Shaping a helical minibinder against OLC1v1001525C1

The target, OLC1v1001525C1 from Oldenlandia corymbosa var. corymbosa, has this sequence: MFYDNFTYTHTHDGAKDNLNMKGSFSHDVKVKVPAAEAWKVYGTLRLSEVVRQRLPNVLSRLDVLEGDGGPGTKMHLVYPPGNPLGSLKEEFLVVDDQTMTKITQVYEGGYLNFGITLYRVTFRVVPDPEDDRGCTVKCTLDYEIREDSMANAGFVSIKALSYVMDAANDYLLSSSGVTN

Our starting binder, 94 residues long, is: MSRRERLEELERLLDRILRNFRRFLRDFRRFLRDMLDYLREVVENPGDFDEEDVEIQLDLYQDTFENLVRNFIDMVRRFFRLLREYIRERRRRR

A model of the two together, with the target as the first chain:
Amino acid sequence: MFYDNFTYTHTHDGAKDNLNMKGSFSHDVKVKVPAAEAWKVYGTLRLSEVVRQRLPNVLSRLDVLEGDGGPGTKMHLVYPPGNPLGSLKEEFLVVDDQTMTKITQVYEGGYLNFGITLYRVTFRVVPDPEDDRGCTVKCTLDYEIREDSMANAGFVSIKALSYVMDAANDYLLSSSGVTN
Amino acid sequence: MSRRERLEELERLLDRILRNFRRFLRDFRRFLRDMLDYLREVVENPGDFDEEDVEIQLDLYQDTFENLVRNFIDMVRRFFRLLREYIRERRRRR
């Protein structure tokens, strides 16, 4: 048995500018696997392997520059030819097994070339309080952008991350033995 | 803030938005070119593309397209709001 619930929200705070504006997206999906099992994917480099194998049209390459999946790990993401984002580098700022929380941040290229001054993704795996075989994977995308580049905020979207989560969750369901 | 200082601030804000429009048009044109190049490849080489992968890419292009248009409209609204304020301030006591 499986079911798929997700939540998508977007907030944008146009506070008085010191030339930067902030935005945030959220996407939460329930998954019929134990939280610990989901964390083995979201909290490790297994997530990147799933993306490489299942989403080649979203990312052409996904390379580990440094680290083993823990805090300080650096990744190089390369988009398909012609994609205006080109490539970017991100660092895993937080990978906390106790809270099942992972925070990544872009430090070079991609979104930073469009006036986006902060691009941060948080994954958090939360056990389902009513079903020990289930969890919720929560994703938050936080960004800041220079006011003179606000028209480019449209390049920031959680949609690609929702596809990453779909692929990871499908992988989890297929490997858990609860699917066909 | 004096009337003159306020007028100068509004002029600076309007100029920044105009520069953002110019950057946006360049980036939007590149986005459209890339999207249309992809669509041409899919149409001309249907056997080279997995149907599910095409649907994902179309969904991502649509999402980005809609977001860029919405944010541009918001910037247009902001520009004219500031422009009206500038014109009103310019006409005060004159």
């Amino acid at each position: 048995m499986f079911y798929d619930n997700f939540t998508y929200t977007h907030t944008h705070d146009g506070a008085k500018d010191n030339l930067n504006m902030k935005g945030s997206f959220s996407h939460d999906v329930k998954v019929k696997v134990p939280a610990a099992e989901a964390w083995k994917v979201y909290g490790t480099l297994r997530l990147s392997e799933v993306v490489r194998q299942r989403l080649p049209n979203v990312l052409s390459r996904l390379d580990v520059l440094e680290g083993d999946g823990g805090p300080g790990t650096k990744m190089h993401l390369v988009y398909p030819p012609g994609n205006p984002l080109g490539s970017l580098k991100e660092e895993f700022l937080v990978v906390d097994d106790q809270t099942m929380t992972k925070i990544t941040q872009v430090y070079e290229g991609g979104y930073l070339n469009f006036g986006i001054t902060l691009y941060r993704v948080t994954f958090r795996v939360v056990p389902d309080p009513e079903d020990d075989r289930g969890c919720t994977v929560k994703c938050t995308l936080d960004y800041e952008i220079r006011e003179d580049s606000m028209a480019n905020a449209g390049f920031v979207s959680i949609k690609a991350l929702s596809y990453v989560m779909d692929a990871a969750n499908d992988y989890l369901l297929s490997s858990s033995g609860v699917t066909n | 803030m004096s009337r003159r200082e306020r007028l100068e601030e509004l002029e600076r804000l309007l100029d920044r938005i105009l520069r953002n429009f110019r950057r946006f048009l360049r980036d939007f044109r590149r986005f459209l070119r890339d999207m249309l190049d992809y669509l041409r490849e899919v149409v001309e080489n249907p056997g080279d593309f997995d149907e599910e992968d095409v649907e994902i890419q179309l969904d991502l292009y649509q999402d980005t397209f809609e977001n860029l248009v919405r944010n541009f409209i918001d910037m247009v609204r902001r520009f004219f709001r500031l422009l009206r304020e500038y014109i009103r301030e310019r006409r005060r006591r004159r």

The binder lays two helices against the target. Helix 1 runs past the target's D148 and S149, then F114 and the loop at G82. Helix 2 follows the target from N57 and Y163 across F155 to M150. All the structures and binding outcomes we will see are computed, and none is measured.

Each step mutates the parent sequence, the best design so far, and is compared with it. Mutations are always in the binder, and the partners they touch are in the target.

We begin with R23I/L60R. R23 forms a salt bridge and a backbone hydrogen bond with D148, while L60 rests against K159, A160 and Y163. Predicted affinity falls steeply, and no reliable pose emerges. Isoleucine cannot pair with an acid, and arginine would bring positive charge beside the target's K159, so either could be responsible.

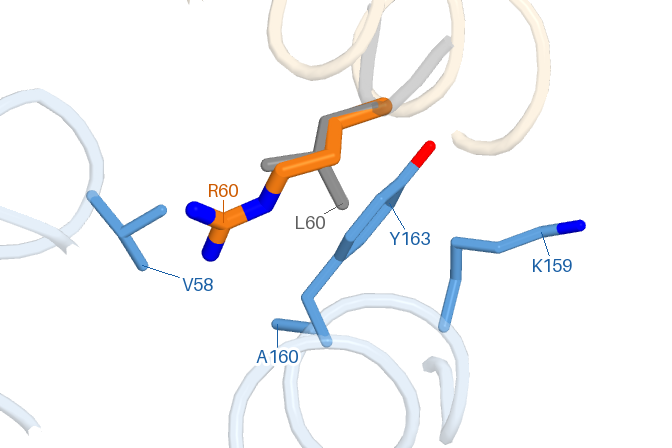
L60R overlaid on the parent near target V58, K159, A160 and Y163, with the old side chain gray, the new one orange and target residues blue. The close-ups each come from a single predicted structure, whose polar contacts are dashed; the description keeps to bonds found in a majority of the models.

Next is N20A. This helix 1 asparagine touches D148 and S149 and hydrogen-bonds to the S149 backbone. The variant is far superior by the score and becomes the parent sequence. Alanine keeps only the D148 contact, but farther along, binder D27 now packs against N152 and F155, and binder R30 bonds to the P84 backbone. The smaller side chain probably lets the helix seat better, which can be worth more than a hydrogen bond.

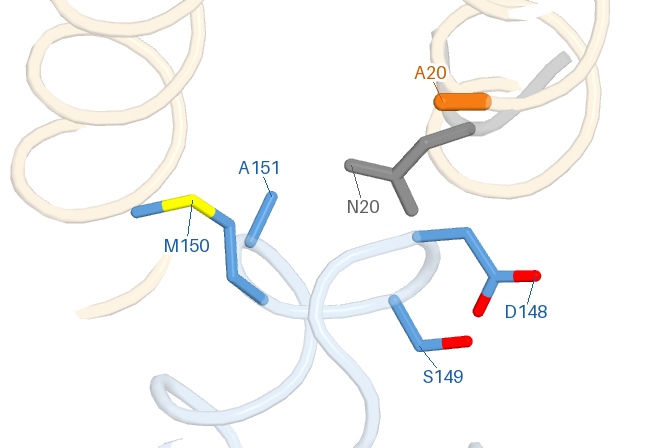
N20A beside target D148, S149, M150 and A151.

Now consider D34E/L68M. D34 lies along the G82 to P84 loop, bonding to the N83 backbone, and L68 covers G154 and F155. Predicted affinity drops sharply, and the binder can no longer be placed with confidence. Both replacements are longer, and may overfill places where the binder meets the target's backbone.

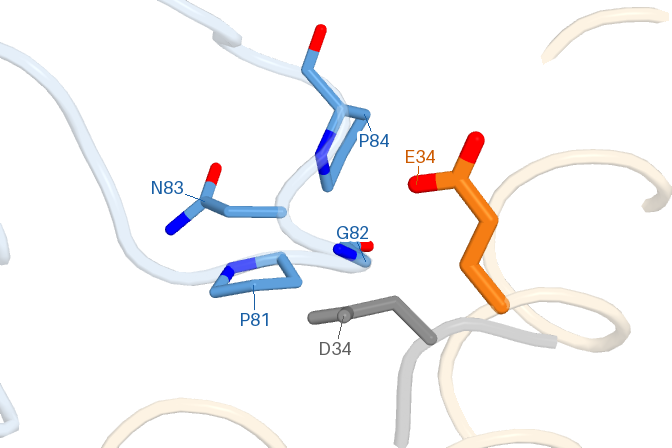
D34E at the target loop of P81, G82, N83 and P84.

L13R/F49Y changes a helix 1 residue and a loop residue, neither in steady contact with the target. This pair is superior by the score, and both mutations carry forward. R13 forms a salt bridge with E147, while Y49 stays off the target. Binder A20 gains a backbone-to-backbone hydrogen bond with D148 and a contact with S149, although binder R78 stops packing on E147. The new charge pair is a plausible explanation, but the two mutations are not tested apart.

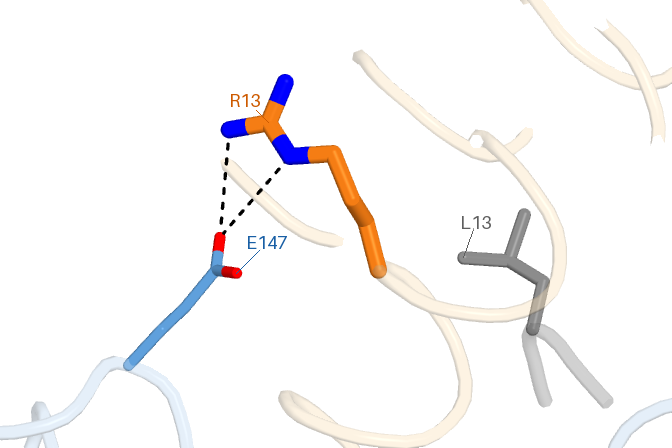
L13R and target E147, with the two binders superimposed.

In D27T/L68M, the aspartate touches F114 and F155 and hydrogen-bonds to N152, and the leucine again sits over G154 and F155. The result is much inferior by the score. Both new residues keep those partners, yet binder R13 loses its salt bridge and A20 its backbone bond and S149 contact. A small misfit may be spreading along the interface. L68M has now been part of two large declines, though never alone.

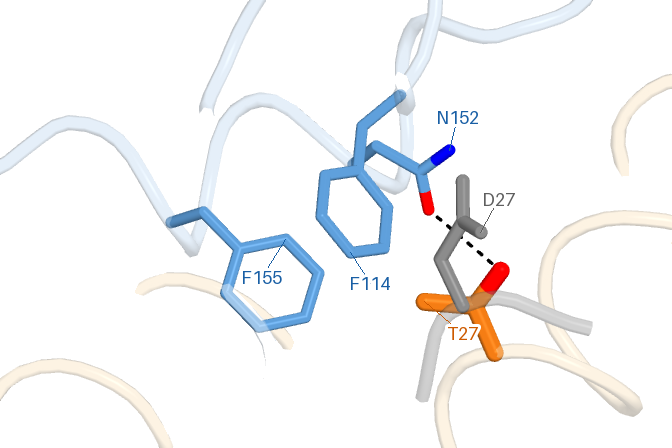
D27T among target F114, N152 and F155.

The following step is L14D/R30K. L14 has no regular partner, while R30 touches P84 and bonds to its backbone. Predicted affinity falls a long way. Neither new residue holds on to the target, and the binder's R13 salt bridge goes too. Lysine may lack the reach that arginine uses here, and aspartate, a poor helix former, may unsettle helix 1.

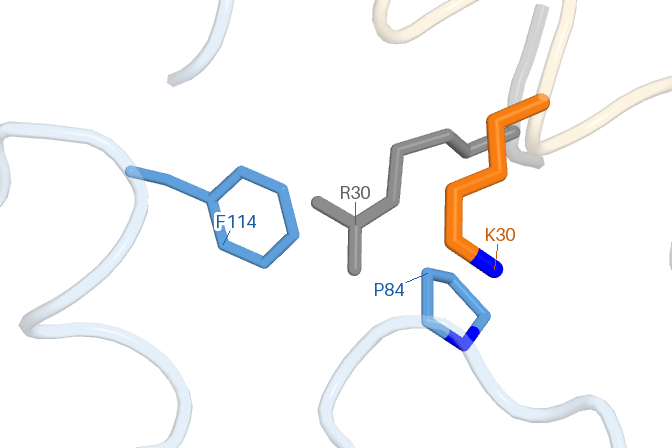
R30K near target P84 and F114.

Q57M alters a helix 2 glutamine that only grazes the target's N57. It is inferior by the score. Methionine does pack against N57 and V58, but binder D53 loses its hydrogen bond to N57, and the distant R13 salt bridge and the contact of A20 with S149 disappear. Extra packing at one end seems to shift the binder at the expense of the other.

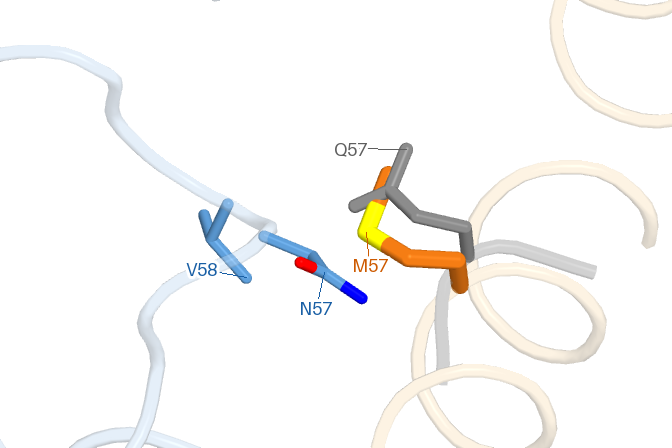
Binder mutation Q57M beside target N57 and V58.

We turn to D15E/D53F. D15 makes no lasting contact, and D53 touches and hydrogen-bonds to N57. There is a large fall in predicted affinity. E15 stays unengaged, while F53 lies against P56 and N57, with a backbone hydrogen bond to the latter. Binder R13, R16 and A20 each lose a contact, so the bulky ring may be tilting the binder, though E15 cannot be cleared.

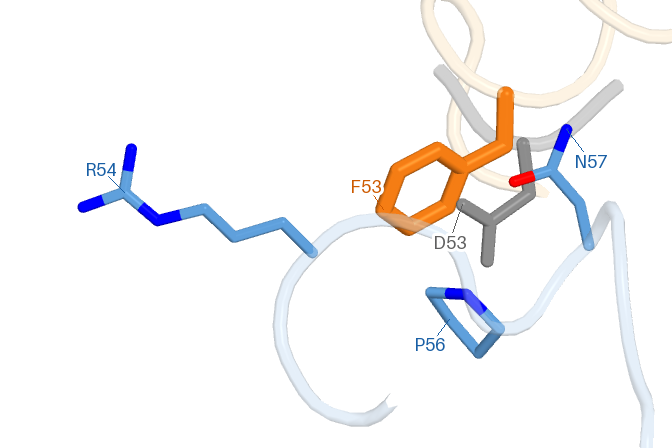
D53F near target R54, P56 and N57.

R19Y/D53A replaces an arginine that forms a salt bridge with D148, along with that same aspartate facing N57. The score rates it far inferior. Y19 and A53 still touch their partners, but without the salt bridge or hydrogen bond, and binder D34 loses its bond to N83. Binder R23 and N71 find new backbone bonds, which apparently do not compensate. Removing positive charge from the acidic D148 is one likely cost.

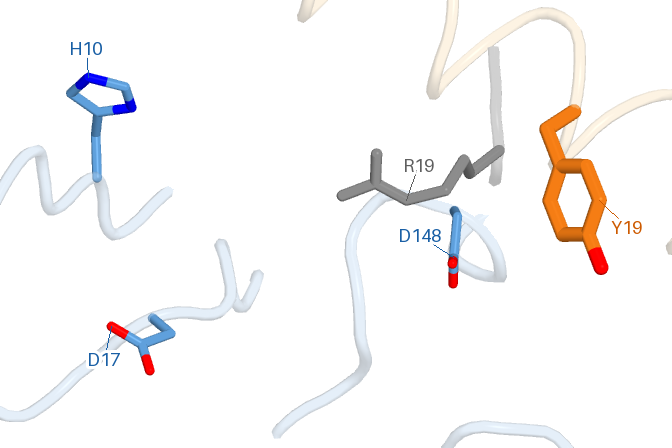
R19Y with target H10, D17 and D148.

F24K/L68V changes two hydrophobic residues, F24 against A151 and L68 against G154 and F155. Predicted affinity plunges. The binder adopts a different pose, in which K24 has no steady partner and V68 only brushes G82 and P84. Adding a charge and shortening a side chain probably spoils the nonpolar patch that positions the helices.

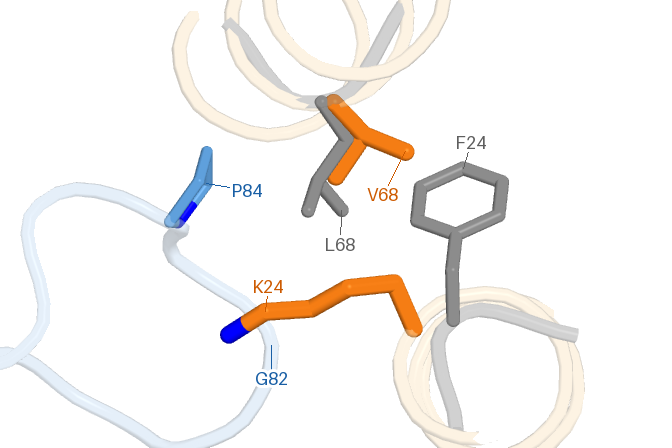
F24K/L68V with target G82 and P84, the two binders superimposed.

Then comes D34H alone, at the aspartate that touches G82 and P84 and bonds to the N83 backbone. It is far inferior by the score. Histidine keeps those contacts and also packs on N83, while binder A20 and R23 let go of S149, and N71 of G154. The local contacts do not explain so large a loss, though the target loop may favor a short acidic partner.

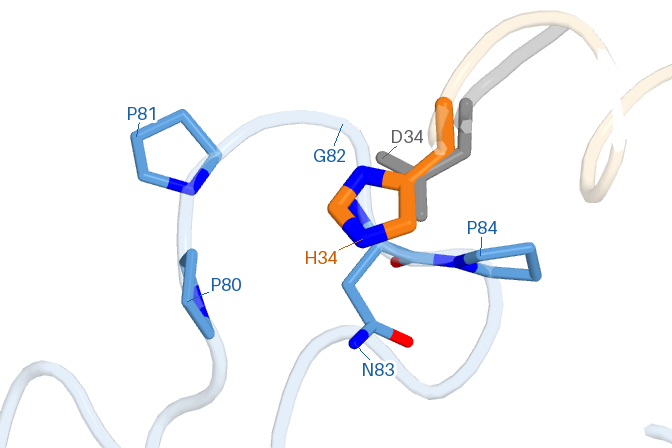
D34H against target P80, P81, G82, N83 and P84.

With D27E/M75L we revisit the aspartate that touches F114 and F155 and bonds to N152, and change a methionine lying on M150 and A151. Predicted affinity is essentially unchanged, and the parent sequence stays. E27 packs against all of its predecessor's partners without the hydrogen bond, and L75 takes over the methionine's contacts. Similar chemistry appears sufficient, unless the two effects cancel.

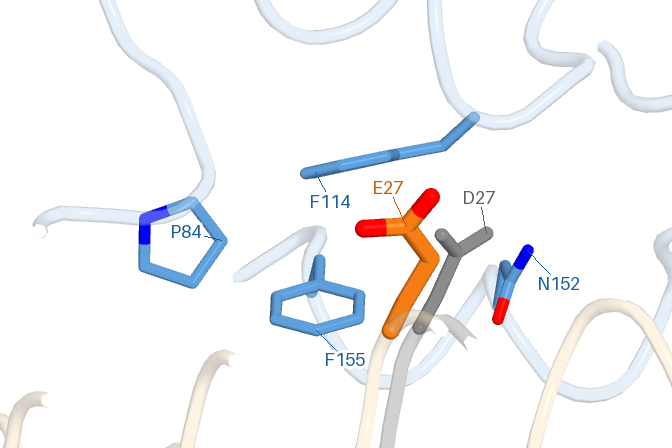
D27E amid target P84, F114, N152 and F155.

L68H/F79M pairs the leucine over G154 and F155 with a helix 2 phenylalanine that has no steady target contact. By the score, it is greatly inferior. H68 keeps the same neighbors and M79 gains none. Binder N67 and N71 add backbone bonds, but R30 and D34 lose theirs to the P84 and N83 backbone. A polar ring may suit this nonpolar spot poorly, or F79 may support the binder's own fold.

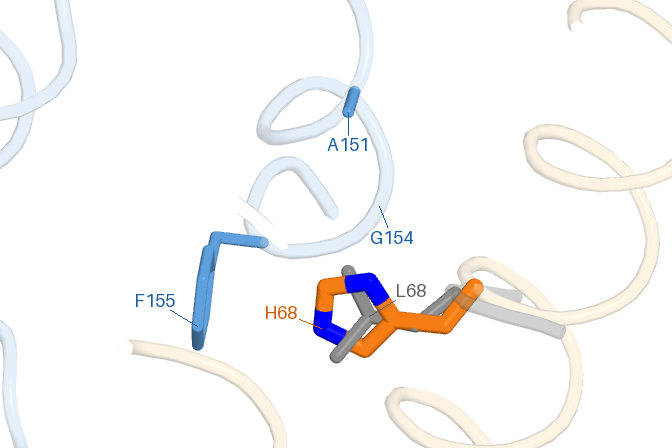
L68H over target A151, G154 and F155.

Next we take R23Q/F72Q. R23, despite lying near the like-charged R146, makes a salt bridge and backbone bond with D148 and a hydrogen bond with S149. F72 just skims A151. Predicted affinity falls heavily. Q23 holds no steady contact, Q72 remains marginal, and binder R30 and D34 again lose their backbone bonds. Losing the arginine's network is a likely cause, although a polar residue at 72 could also loosen the binder's core.

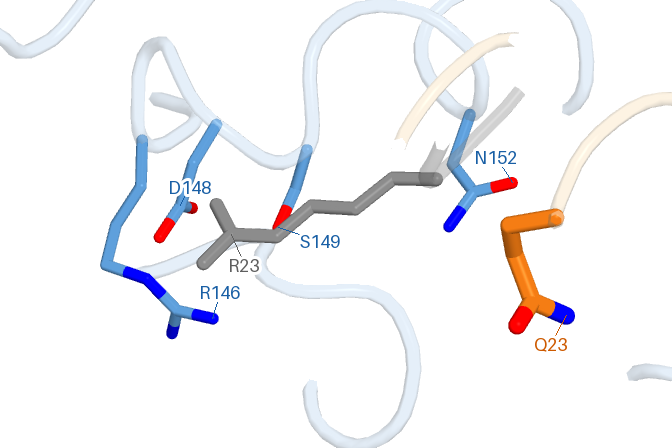
R23Q near target R146, D148, S149 and N152.

In R16N/N71S, the arginine forms a salt bridge with E147 and touches D148, while the asparagine contacts A151, A153 and G154. Predicted affinity rises, and this becomes the parent sequence. N16 hydrogen-bonds to E147 and packs against both acids, and S71 keeps A151 while bonding to the G154 backbone. Shorter polar side chains may fit more snugly, with binder R13 still supplying charge to E147. We cannot divide the credit between them.

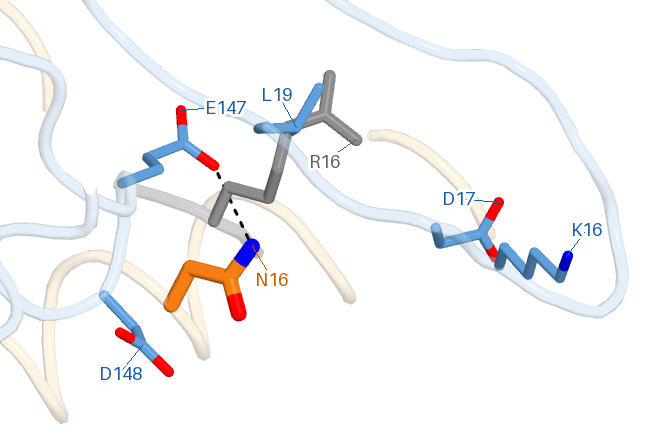
R16N with target K16, D17, L19, E147 and D148.

E41R/D53N reverses a helix 1 charge that has no regular partner and neutralizes the aspartate bonded to N57. The score is about level, so neither is adopted. R41 stays clear of the target, and N53 still touches N57, now with a backbone hydrogen bond. Both changes seem to leave the fit intact.

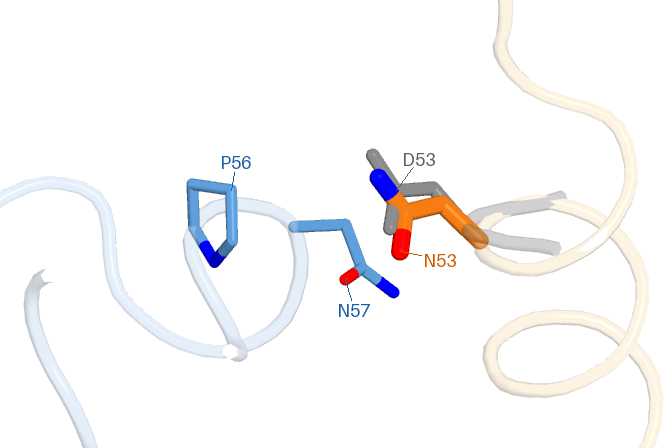
D53N, from the double mutant, beside target P56 and N57.

D53N by itself isolates that aspartate and its bond to N57. Predicted affinity again holds steady, and we keep the parent sequence. Asparagine packs against N57 with no hydrogen bond, suggesting that neither the bond nor the charge is essential. Size may matter more, given the declines that included phenylalanine and alanine here.

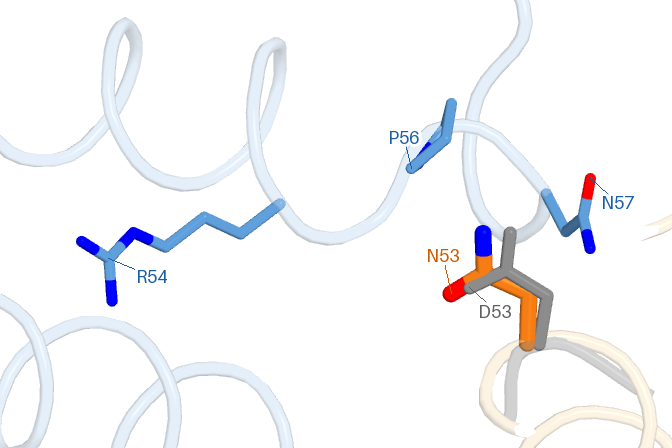
D53N alone near target R54, P56 and N57.

R23A/D63H removes the arginine engaging D148 and S149 and replaces a helix 2 aspartate that bonds to S157 and touches K159. The variant is inferior by the score. A23 scarcely reaches D148 and N152. H63 preserves the aspartate's contacts, although binder D59 no longer packs on K159. The missing arginine is again a suspect, but so is the loss of negative charge beside the target's lysine.

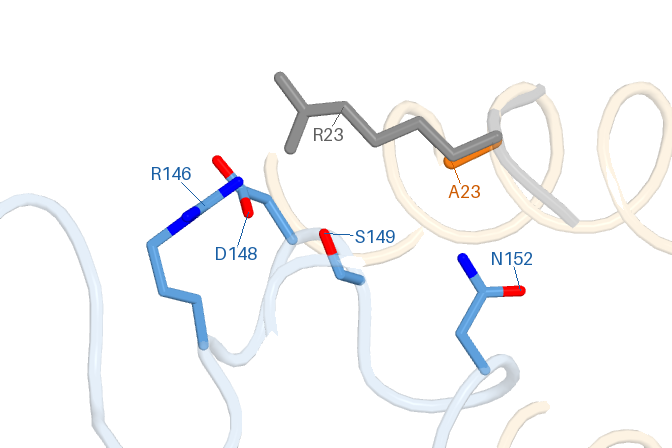
R23A facing target R146, D148, S149 and N152.

The best design overall carries L13R/R16N/N20A/F49Y/N71S. It is far superior to the start by the score, and its interface is predicted with confidence. Its sequence is: MSRRERLEELERRLDNILRAFRRFLRDFRRFLRDMLDYLREVVENPGDYDEEDVEIQLDLYQDTFENLVRSFIDMVRRFFRLLREYIRERRRRR

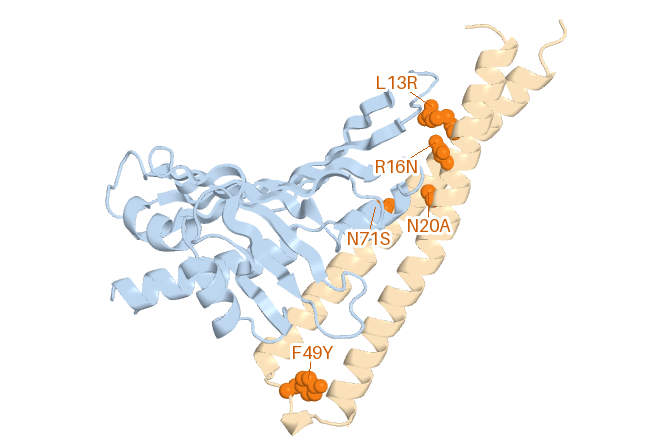
The whole final complex, with the target pale blue, the binder pale orange and the side chains that differ from the start as orange spheres.

So what does this target want? Along its acidic E147 and D148 loop, the predictions favor arginines at binder positions 13, 19 and 23, a short polar residue at 16, and a small one at 20, where alanine gives the only gain traced to a single mutation. Over the target's M150 to F155, they favor hydrophobic F24 and L68, methionine or leucine at 75, an acid at 27 and a small hydrogen-bonding residue at 71. The binder's R30 and D34 suit the target's G82 to P84 loop, while its L60, D59 and D63 offer nonpolar packing and negative charge around K159 and Y163. Binder position 53 accepts aspartate or asparagine.

The predictions argue against histidine at binder position 34 and methionine at 57, each tested alone. They also discourage replacing R23 or L68, though that evidence comes from paired mutations. Above all, they warn against added bulk that gains a local contact while loosening helix 1 from the target's acidic loop.